Student: What stands out on this target, an AraC-type DNA-binding protein from Paenibacillus?
Target: MLMTLMRETGLLQEESASVPGGNVPESPAMLRAKKYLDHHYKDRITLDTLQDISGISKFHLIRMFTETYHLAPHAYQNLLRINYAKEQLLQGKTSADVAAESGFYDQSHFTRAFAGCVGTTPLRYAKAASS
Starting nanobody: QVQLQESGGGLVEAGGSLRLSCLGSGLGANIDDRGWFRQAPGKEREFVASISRDGGKTNYADSVKGRFTISRDNAKNTVYLQMSSLKPEDTAVYYCAGLDDDQGIVWGQGTQVTVSS

Predicted complex (target, then binder):
């Protein structure tokens, strides 16, 4: 997945980050934030919550998370939601049900986010996979 | 979504003062922390100051402590940076920043501050 690939390339430090293959170790604070997102991505997650989990300020949290994972926390959460949605669509669930179950506010937001990440609409994705 | 616009930059003599303003639009701009960053030519953008949602907690870079004061007026959707005892080293483009649960860090377009010796 894109997040895993970006993390494995390690493009975060000024000098070392210019070298594509370098690994940047996850700090304990970043790992706590990532694990929380991994387990709660369907819920609304506030920056207050991530600050409490990580133990660092909100501005530093977002900058460090982006440097470590090459996505802001909200973008990472949406990626998790979209990956869940892909699995549900392949199982035959409707786009409306999948949007709600994935944690999106409404179907329009879900459709736009899904198309931006996957490259096709949820309806077309489900139809191509099950037809 | 959230948009930020800085104003108040300009040319000032060393030892002088300026007040920067950052007007936010959109519902998320006032709910969370706001801040100021700056970028001198050829340098990385660096943290200057931040203020919590309710205004009760502030943070400052060591280089500006005692000289700069951040404040916010949530009724006006505006964050301020009062800069005093300015030095040529403070010359930079100053960027307003806001935190949004969905977008992460939202940046303004920047306002130039130039401190002449």
């Amino acid at each position: 997945m894109l997040m895993t690939l970006m993390r494995e390339t390690g493009l975060l430090q000024e000098e070392s980050a210019s070298v594509p293959g370098g690994n940047v170790p996850e700090s304990p604070a970043m790992l706590r934030a990532k694990k929380y997102l991994d387990h709660h991505y369907k819920d609304r997650i506030t920056l207050d919550t991530l600050q409490d989990i990580s133990g660092i300020s909100k501005f530093h949290l977002i900058r460090m998370f982006t440097e470590t994972y090459h996505l802001a926390p909200h973008a990472y959460q949406n990626l998790l939601r979209i990956n869940y949605a892909k699995e549900q669509l392949l199982q035959g669930k409707t786009s409306a049900d999948v949007a709600a179950e994935s944690g999106f506010y409404d179907q329009s937001h879900f459709t736009r986010a899904f198309a931006g990440c996957v490259g096709t609409t949820p309806l077309r994705y489900a139809k191509a996979a099950s037809s | 979504q959230v948009q930020l616009q800085e104003s108040g930059g300009g040319l000032v003599e060393a030892g002088g003062s300026l007040r920067l303003s950052c007007l936010g639009s959109g519902l998320g701009a006032n709910i969370d922390d706001r801040g100021w960053f700056r970028q001198a030519p050829g340098k990385e953008r660096e943290f200057v100051a931040s203020i919590s949602r309710d205004g009760g907690k502030t943070n400052y870079a060591d280089s500006v402590k005692g000289r700069f004061t951040i404040s916010r007026d949530n009724a006006k959707n505006t964050v301020y940076l009062q800069m005093s005892s300015l030095k040529p080293e403070d010359t930079a483009v100053y960027y307003c920043a806001g935190l949004d649960d969905d977008q992460g860090i939202v940046w303004g377009q920047g306002t130039q501050v130039t401190v002449s010796s």

Tutor: A phenylalanine on a helix, the target's Phe59, numbering each chain sequentially. The binder surrounds it with Asp33 in CDR1, framework Phe37, Ser50 in CDR2, and Ala97, Leu99 and Ile105 in CDR3. All structures and effects here come from comparing computed models, not from measurement.

Student: Take Asp33Gln with Leu99Glu. This variant binds about as well as the start, our baseline: true or false?

Tutor: False; predicted binding is far worse, with no reliable pose. Asp33 forms a salt bridge with the target's Lys58, while Leu99 lies against its Leu47, Lys58, Phe59 and Ile62. Removing one charge and putting another on a greasy patch could each hurt.

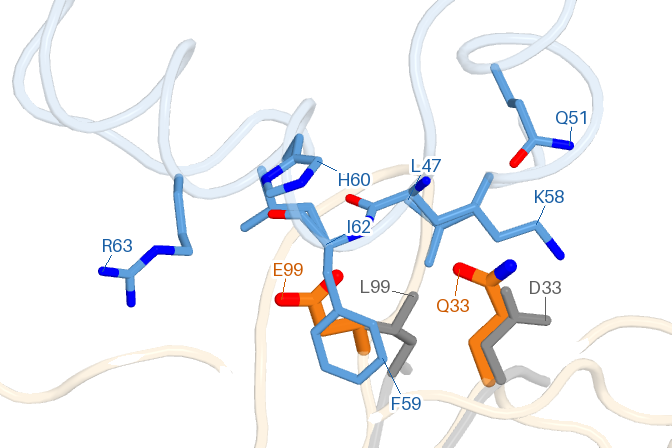
Asp33Gln and Leu99Glu overlaid on the earlier pose near Lys58, Phe59 and Ile62, with old side chains gray, new ones orange and target residues blue. Here and below, any dashes link polar atoms that lie close in one sampled model; the text follows the consensus of the predictions, so the two can differ.

Student: Does Asp33Asn with Asp100Ser impair binding?

Tutor: Yes, severely in the model, which finds no convincing placement. CDR3's Asp100 only grazes the target's Leu47, so I suspect Asn33, which keeps aspartate's shape without its charge.

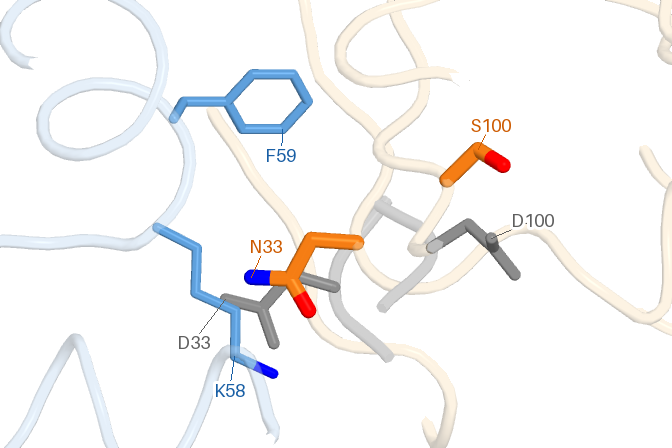
The Asp33Asn, Asp100Ser variant near the target's Lys58 and Phe59.

Student: Does Leu99Arg with Gly104Ala weaken the hold?

Tutor: Yes, the predicted hold is much weaker and the pose uncertain. Arginine brings positive charge to the hydrophobic patch beside the target's Lys58, a plausible clash, though alanine also stiffens CDR3 where glycine brushes Ile62 and His74.

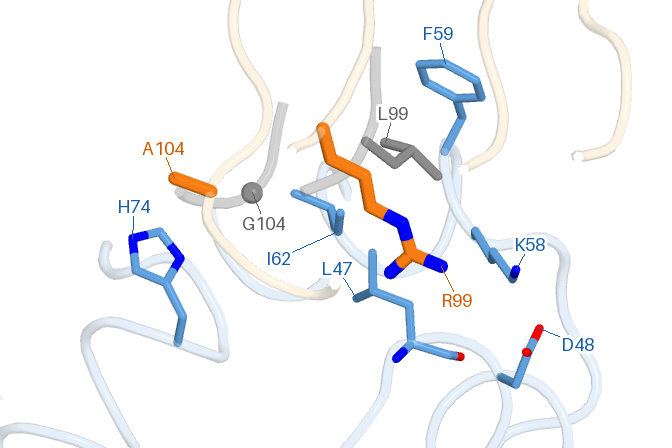
Leu99Arg and Gly104Ala overlaid on the earlier pose near the target's Lys58, Ile62 and His74.

Student: Does Asp33Ser with Asp102Phe tend to improve or spoil binding?

Tutor: It tends to spoil predicted binding, leaving no dependable pose. Serine cannot make the Lys58 salt bridge. CDR3's Asp102 has a backbone hydrogen bond to the target's His74, but the phenylalanine's effect there is unclear.

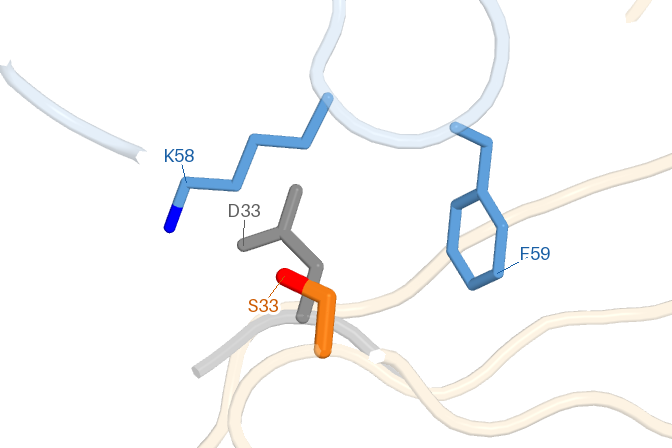
Asp33Ser beside the target's Lys58 and Phe59.

Student: Is binding better or worse with Asp33Tyr, Gly35Arg, Asp101Thr and Asp102Arg?

Tutor: Far worse, the model suggests, and it cannot settle on a pose. The aspartates that pair with the target's Lys58 and Arg44, Asp33 and Asp101, both go, and arginine may crowd Phe59 where CDR1's Gly35 just touches it.

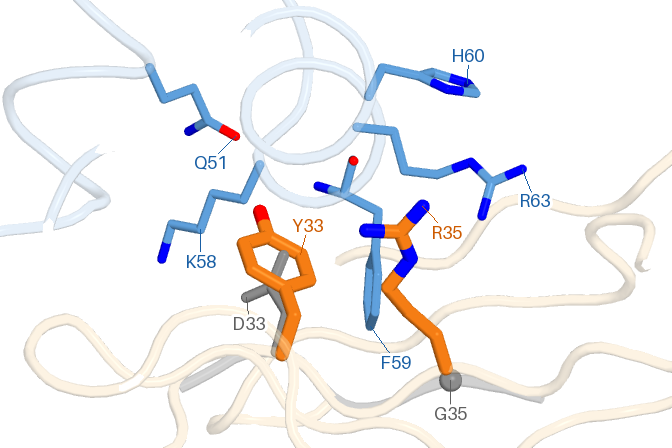
Asp33Tyr and Gly35Arg overlaid on the earlier pose near the target's Lys58 and Phe59.

Student: With Leu99Ile and Asp101Pro, should we expect improvement?

Tutor: No, expect no meaningful change, so the baseline stays. The pose shifts, and Ile99 keeps the target's Lys58, Phe59 and Ile62 but loses Leu47. Pro101 gives up the Arg44 salt bridge and skims Leu47 and His74, suggesting that bridge is dispensable.

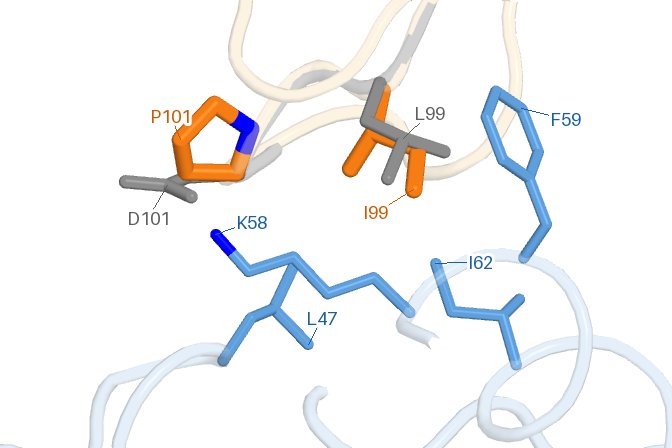
Leu99Ile and Asp101Pro near the target's Leu47, Phe59 and Ile62, with the old binder overlaid on the new pose.

Student: Arg34Lys with Ser50Ala binds about like the baseline: true or false?

Tutor: True, as predicted, and we keep neither. CDR1's position 34 still brushes the target's Phe59, and alanine sits against that ring as serine does, so the hydroxyl seems unnecessary. The binder's Asp32 loses packing on Lys58 but escapes the like-charged Asp48.

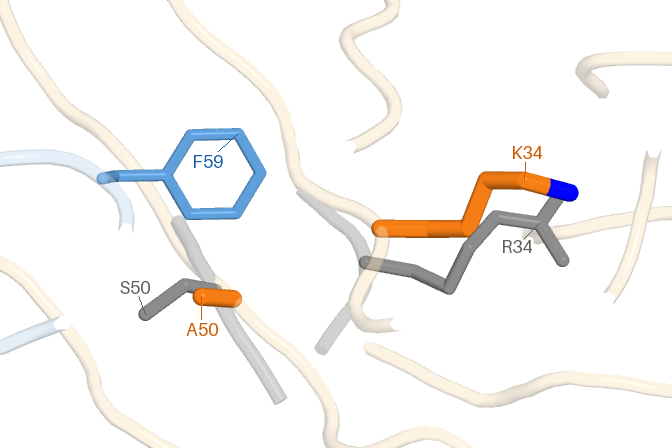
Arg34Lys and Ser50Ala near the target's Phe59.

Student: Does Leu99Ile with Asp102Leu impair binding?

Tutor: No, predicted binding improves, making this the baseline. In a shifted pose, Ile99 keeps all four of leucine's partners, and Leu102 trades a backbone hydrogen bond for packing on the target's His74. The binder's Asp101 leaves Arg44 to pack and hydrogen-bond with His74, and Asp32 moves away from Asp48. Covering the histidine ring may help, though neither mutation is tested alone.

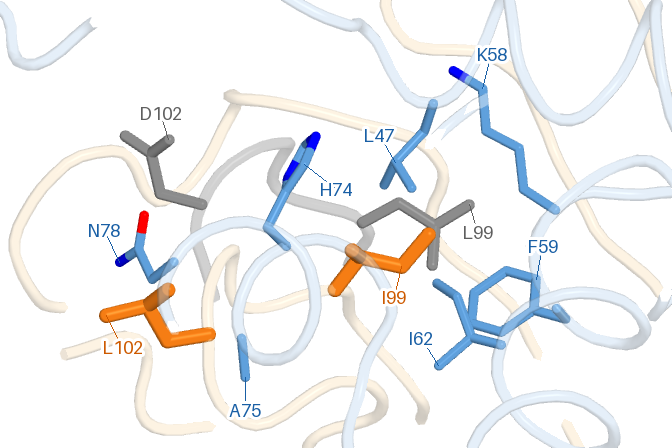
Leu99Ile and Asp102Leu with the target's Leu47, Phe59, Ile62 and His74.

Student: Does Asp101Pro with Ile105Leu loosen the hold?

Tutor: Yes, the modelled hold is reduced. Pro101 rests on the target's Leu47 and His74 but loses aspartate's hydrogen bond to His74. Leu105 retains isoleucine's contacts with Phe59, Ile62 and Arg63. Either the lost bond or a subtly poorer fit could be responsible.

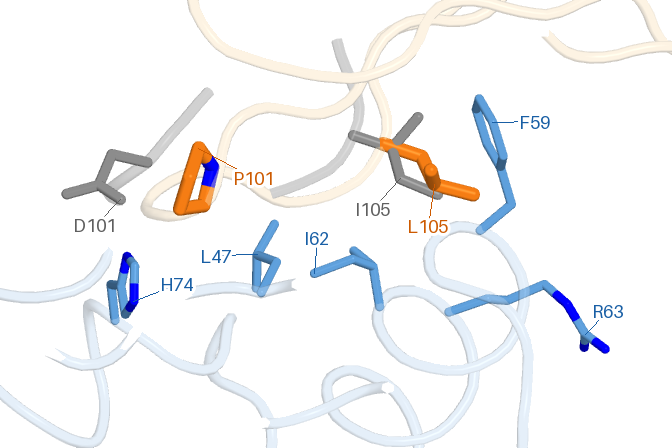
Asp101Pro and Ile105Leu near the target's Leu47, Phe59, Ile62 and His74.

Student: Does Gln103His with Gly104Glu tend to help or harm?

Tutor: It tends to help predicted binding, and both join the baseline. CDR3's Gln103 merely grazes the target's Ala72, whereas histidine packs against Leu47, Pro73 and His74 and hydrogen-bonds to the His74 backbone. Glu104 hardly touches Ala72, and Asp101 loses its grip on His74. A ring that both packs and bonds seems the likelier contributor.

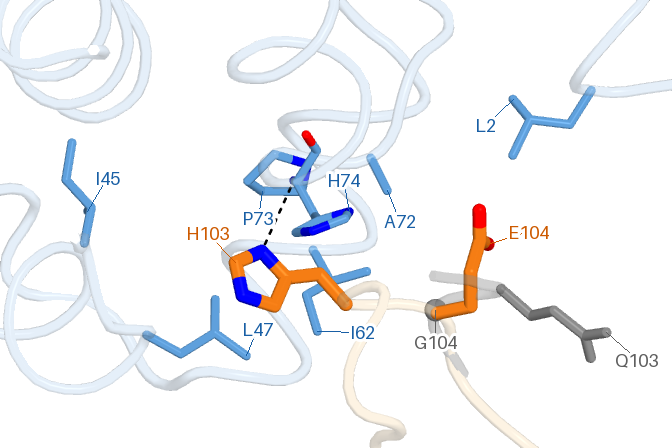
Gln103His and Gly104Glu near the target's Leu47, Pro73 and His74, with the old binder overlaid on the new pose.

Student: Better or worse with Ile31Leu, Arg34Val, Asp101Pro and Leu102Met?

Tutor: Better, by the prediction, so all four carry forward. Met102 lies on the target's His74 as leucine does, positions 34 and 101 stay marginal, and CDR1's position 31 makes no lasting contact. The binder's Asp32 gains Leu47, while several contacts with Arg63 vanish. These changes don't clearly explain the gain, though Asp101 now has no hydrogen bond to lose.

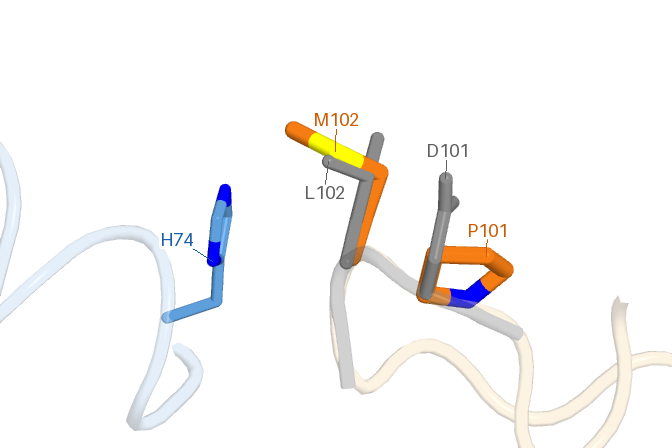
Asp101Pro and Leu102Met beside the target's His74.

Student: Should we expect improvement from Asp33Glu, Ala97Ser, Gly98Asp and Ile105Leu?

Tutor: No, expect a steep decline and no trustworthy pose. All four original residues touch the target's Phe59, Gly98 only lightly. Glutamate keeps the charge but may be too long, and serine and aspartate add polarity around the ring.

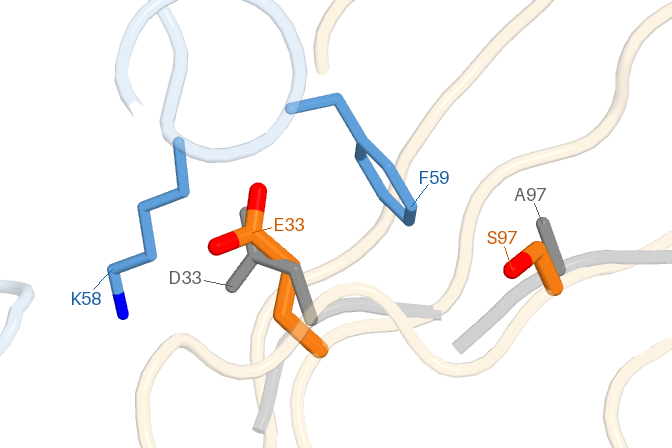
Asp33Glu and Ala97Ser overlaid on the earlier pose near the target's Lys58 and Phe59.

Student: Asn59Asp in the binder's CDR2, with Pro101Gly, binds about like the baseline: true or false?

Tutor: False; computed binding is far worse. Asp59 grazes the target's Ser57 and His60, where asparagine has no stable contact. Gly101 still brushes His74, and Asp32 loses Leu47. That hardly explains so large a drop; perhaps glycine makes CDR3 too flexible.

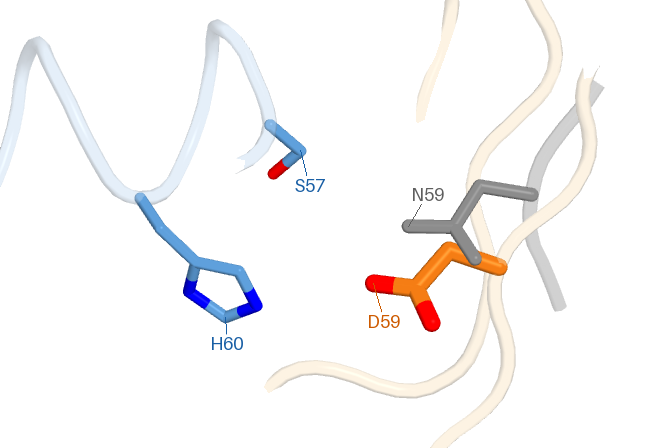
The binder's Asn59Asp near the target's Ser57 and His60.

Student: Do Asp32Glu, Gly35Asn, Asn59Pro and Gly98Arg impair binding?

Tutor: Yes, greatly, in the prediction. Asp32 packs on the target's Leu47 and forms a salt bridge with Lys58; Glu32 holds neither. Asn35 now presses on Phe59, while Asp33 stops packing on Lys58 and Phe59. Arg98 stays peripheral and Pro59 out of contact. Extra bulk may be displacing CDR1.

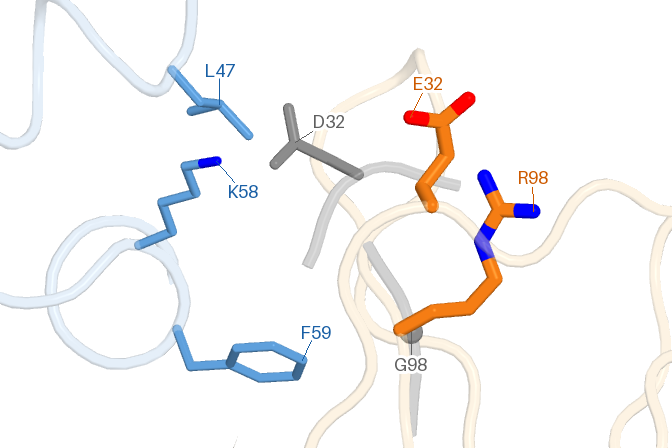
Asp32Glu and Gly98Arg near the target's Leu47, Lys58 and Phe59.

Student: Does Asp33Tyr with Gly35Ser reduce the hold?

Tutor: Yes, the predicted hold drops sharply, and no clear pose emerges. Tyrosine replaces a partner of the target's Lys58 with a large neutral ring, and serine may crowd Phe59 where glycine leaves room.

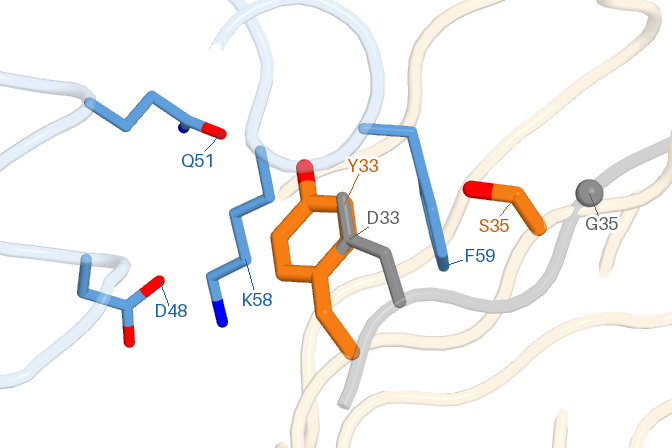
Asp33Tyr and Gly35Ser near the target's Lys58 and Phe59.

Student: Does His103Ser with Ile105Trp tend to improve or spoil binding?

Tutor: It spoils predicted binding badly, leaving the placement unresolved. Serine is probably too small to span the target's Leu47, Ile62, Pro73 and His74 as histidine does, and tryptophan may overfill isoleucine's place against Phe59 and Ile62.

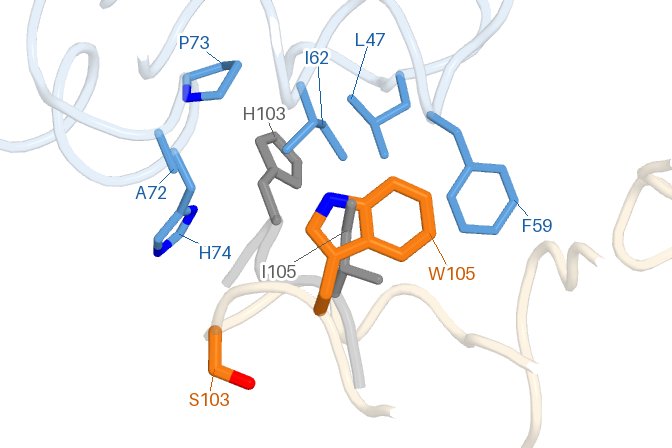
His103Ser and Ile105Trp overlaid on the earlier pose near the target's Phe59, Ile62, Pro73 and His74.

Student: Which design is best overall?

Tutor: The one carrying Ile31Leu, Arg34Val, Leu99Ile, Asp101Pro, Asp102Met, Gln103His and Gly104Glu. Its predicted binding is far better than the start's, with a confidently modelled interface.
Final sequence: QVQLQESGGGLVEAGGSLRLSCLGSGLGANLDDVGWFRQAPGKEREFVASISRDGGKTNYADSVKGRFTISRDNAKNTVYLQMSSLKPEDTAVYYCAGIDPMHEIVWGQGTQVTVSS

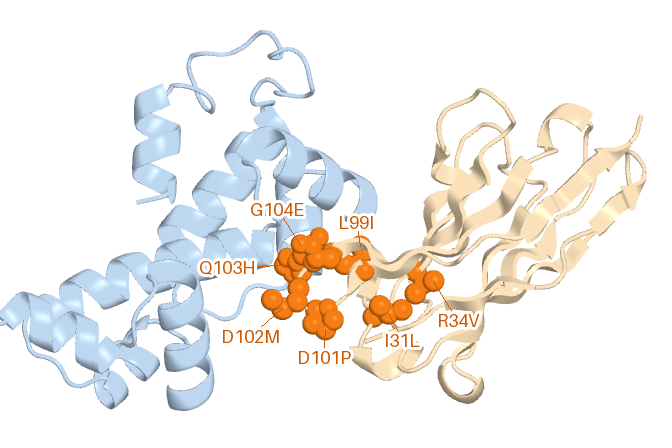
The final complex, target pale blue and binder pale orange, with side chains that differ from the start as orange spheres.

Student: So what does this target want?

Tutor: The predictions favor aspartates at binder positions 32 and 33 for the target's Lys58. Around its Phe59 and Ile62, they favor aliphatic side chains at 99 and 105, with Phe37 and small residues at 50 and 97 against Phe59. Near its His74, they favor leucine or methionine at 102 and histidine at 103.

They discourage replacing Asp33, putting charge at 99, enlarging Gly35 or Gly98, and pairing a small residue at 103 with a bulky one at 105. Every variant carries several mutations, so each preference is an inference.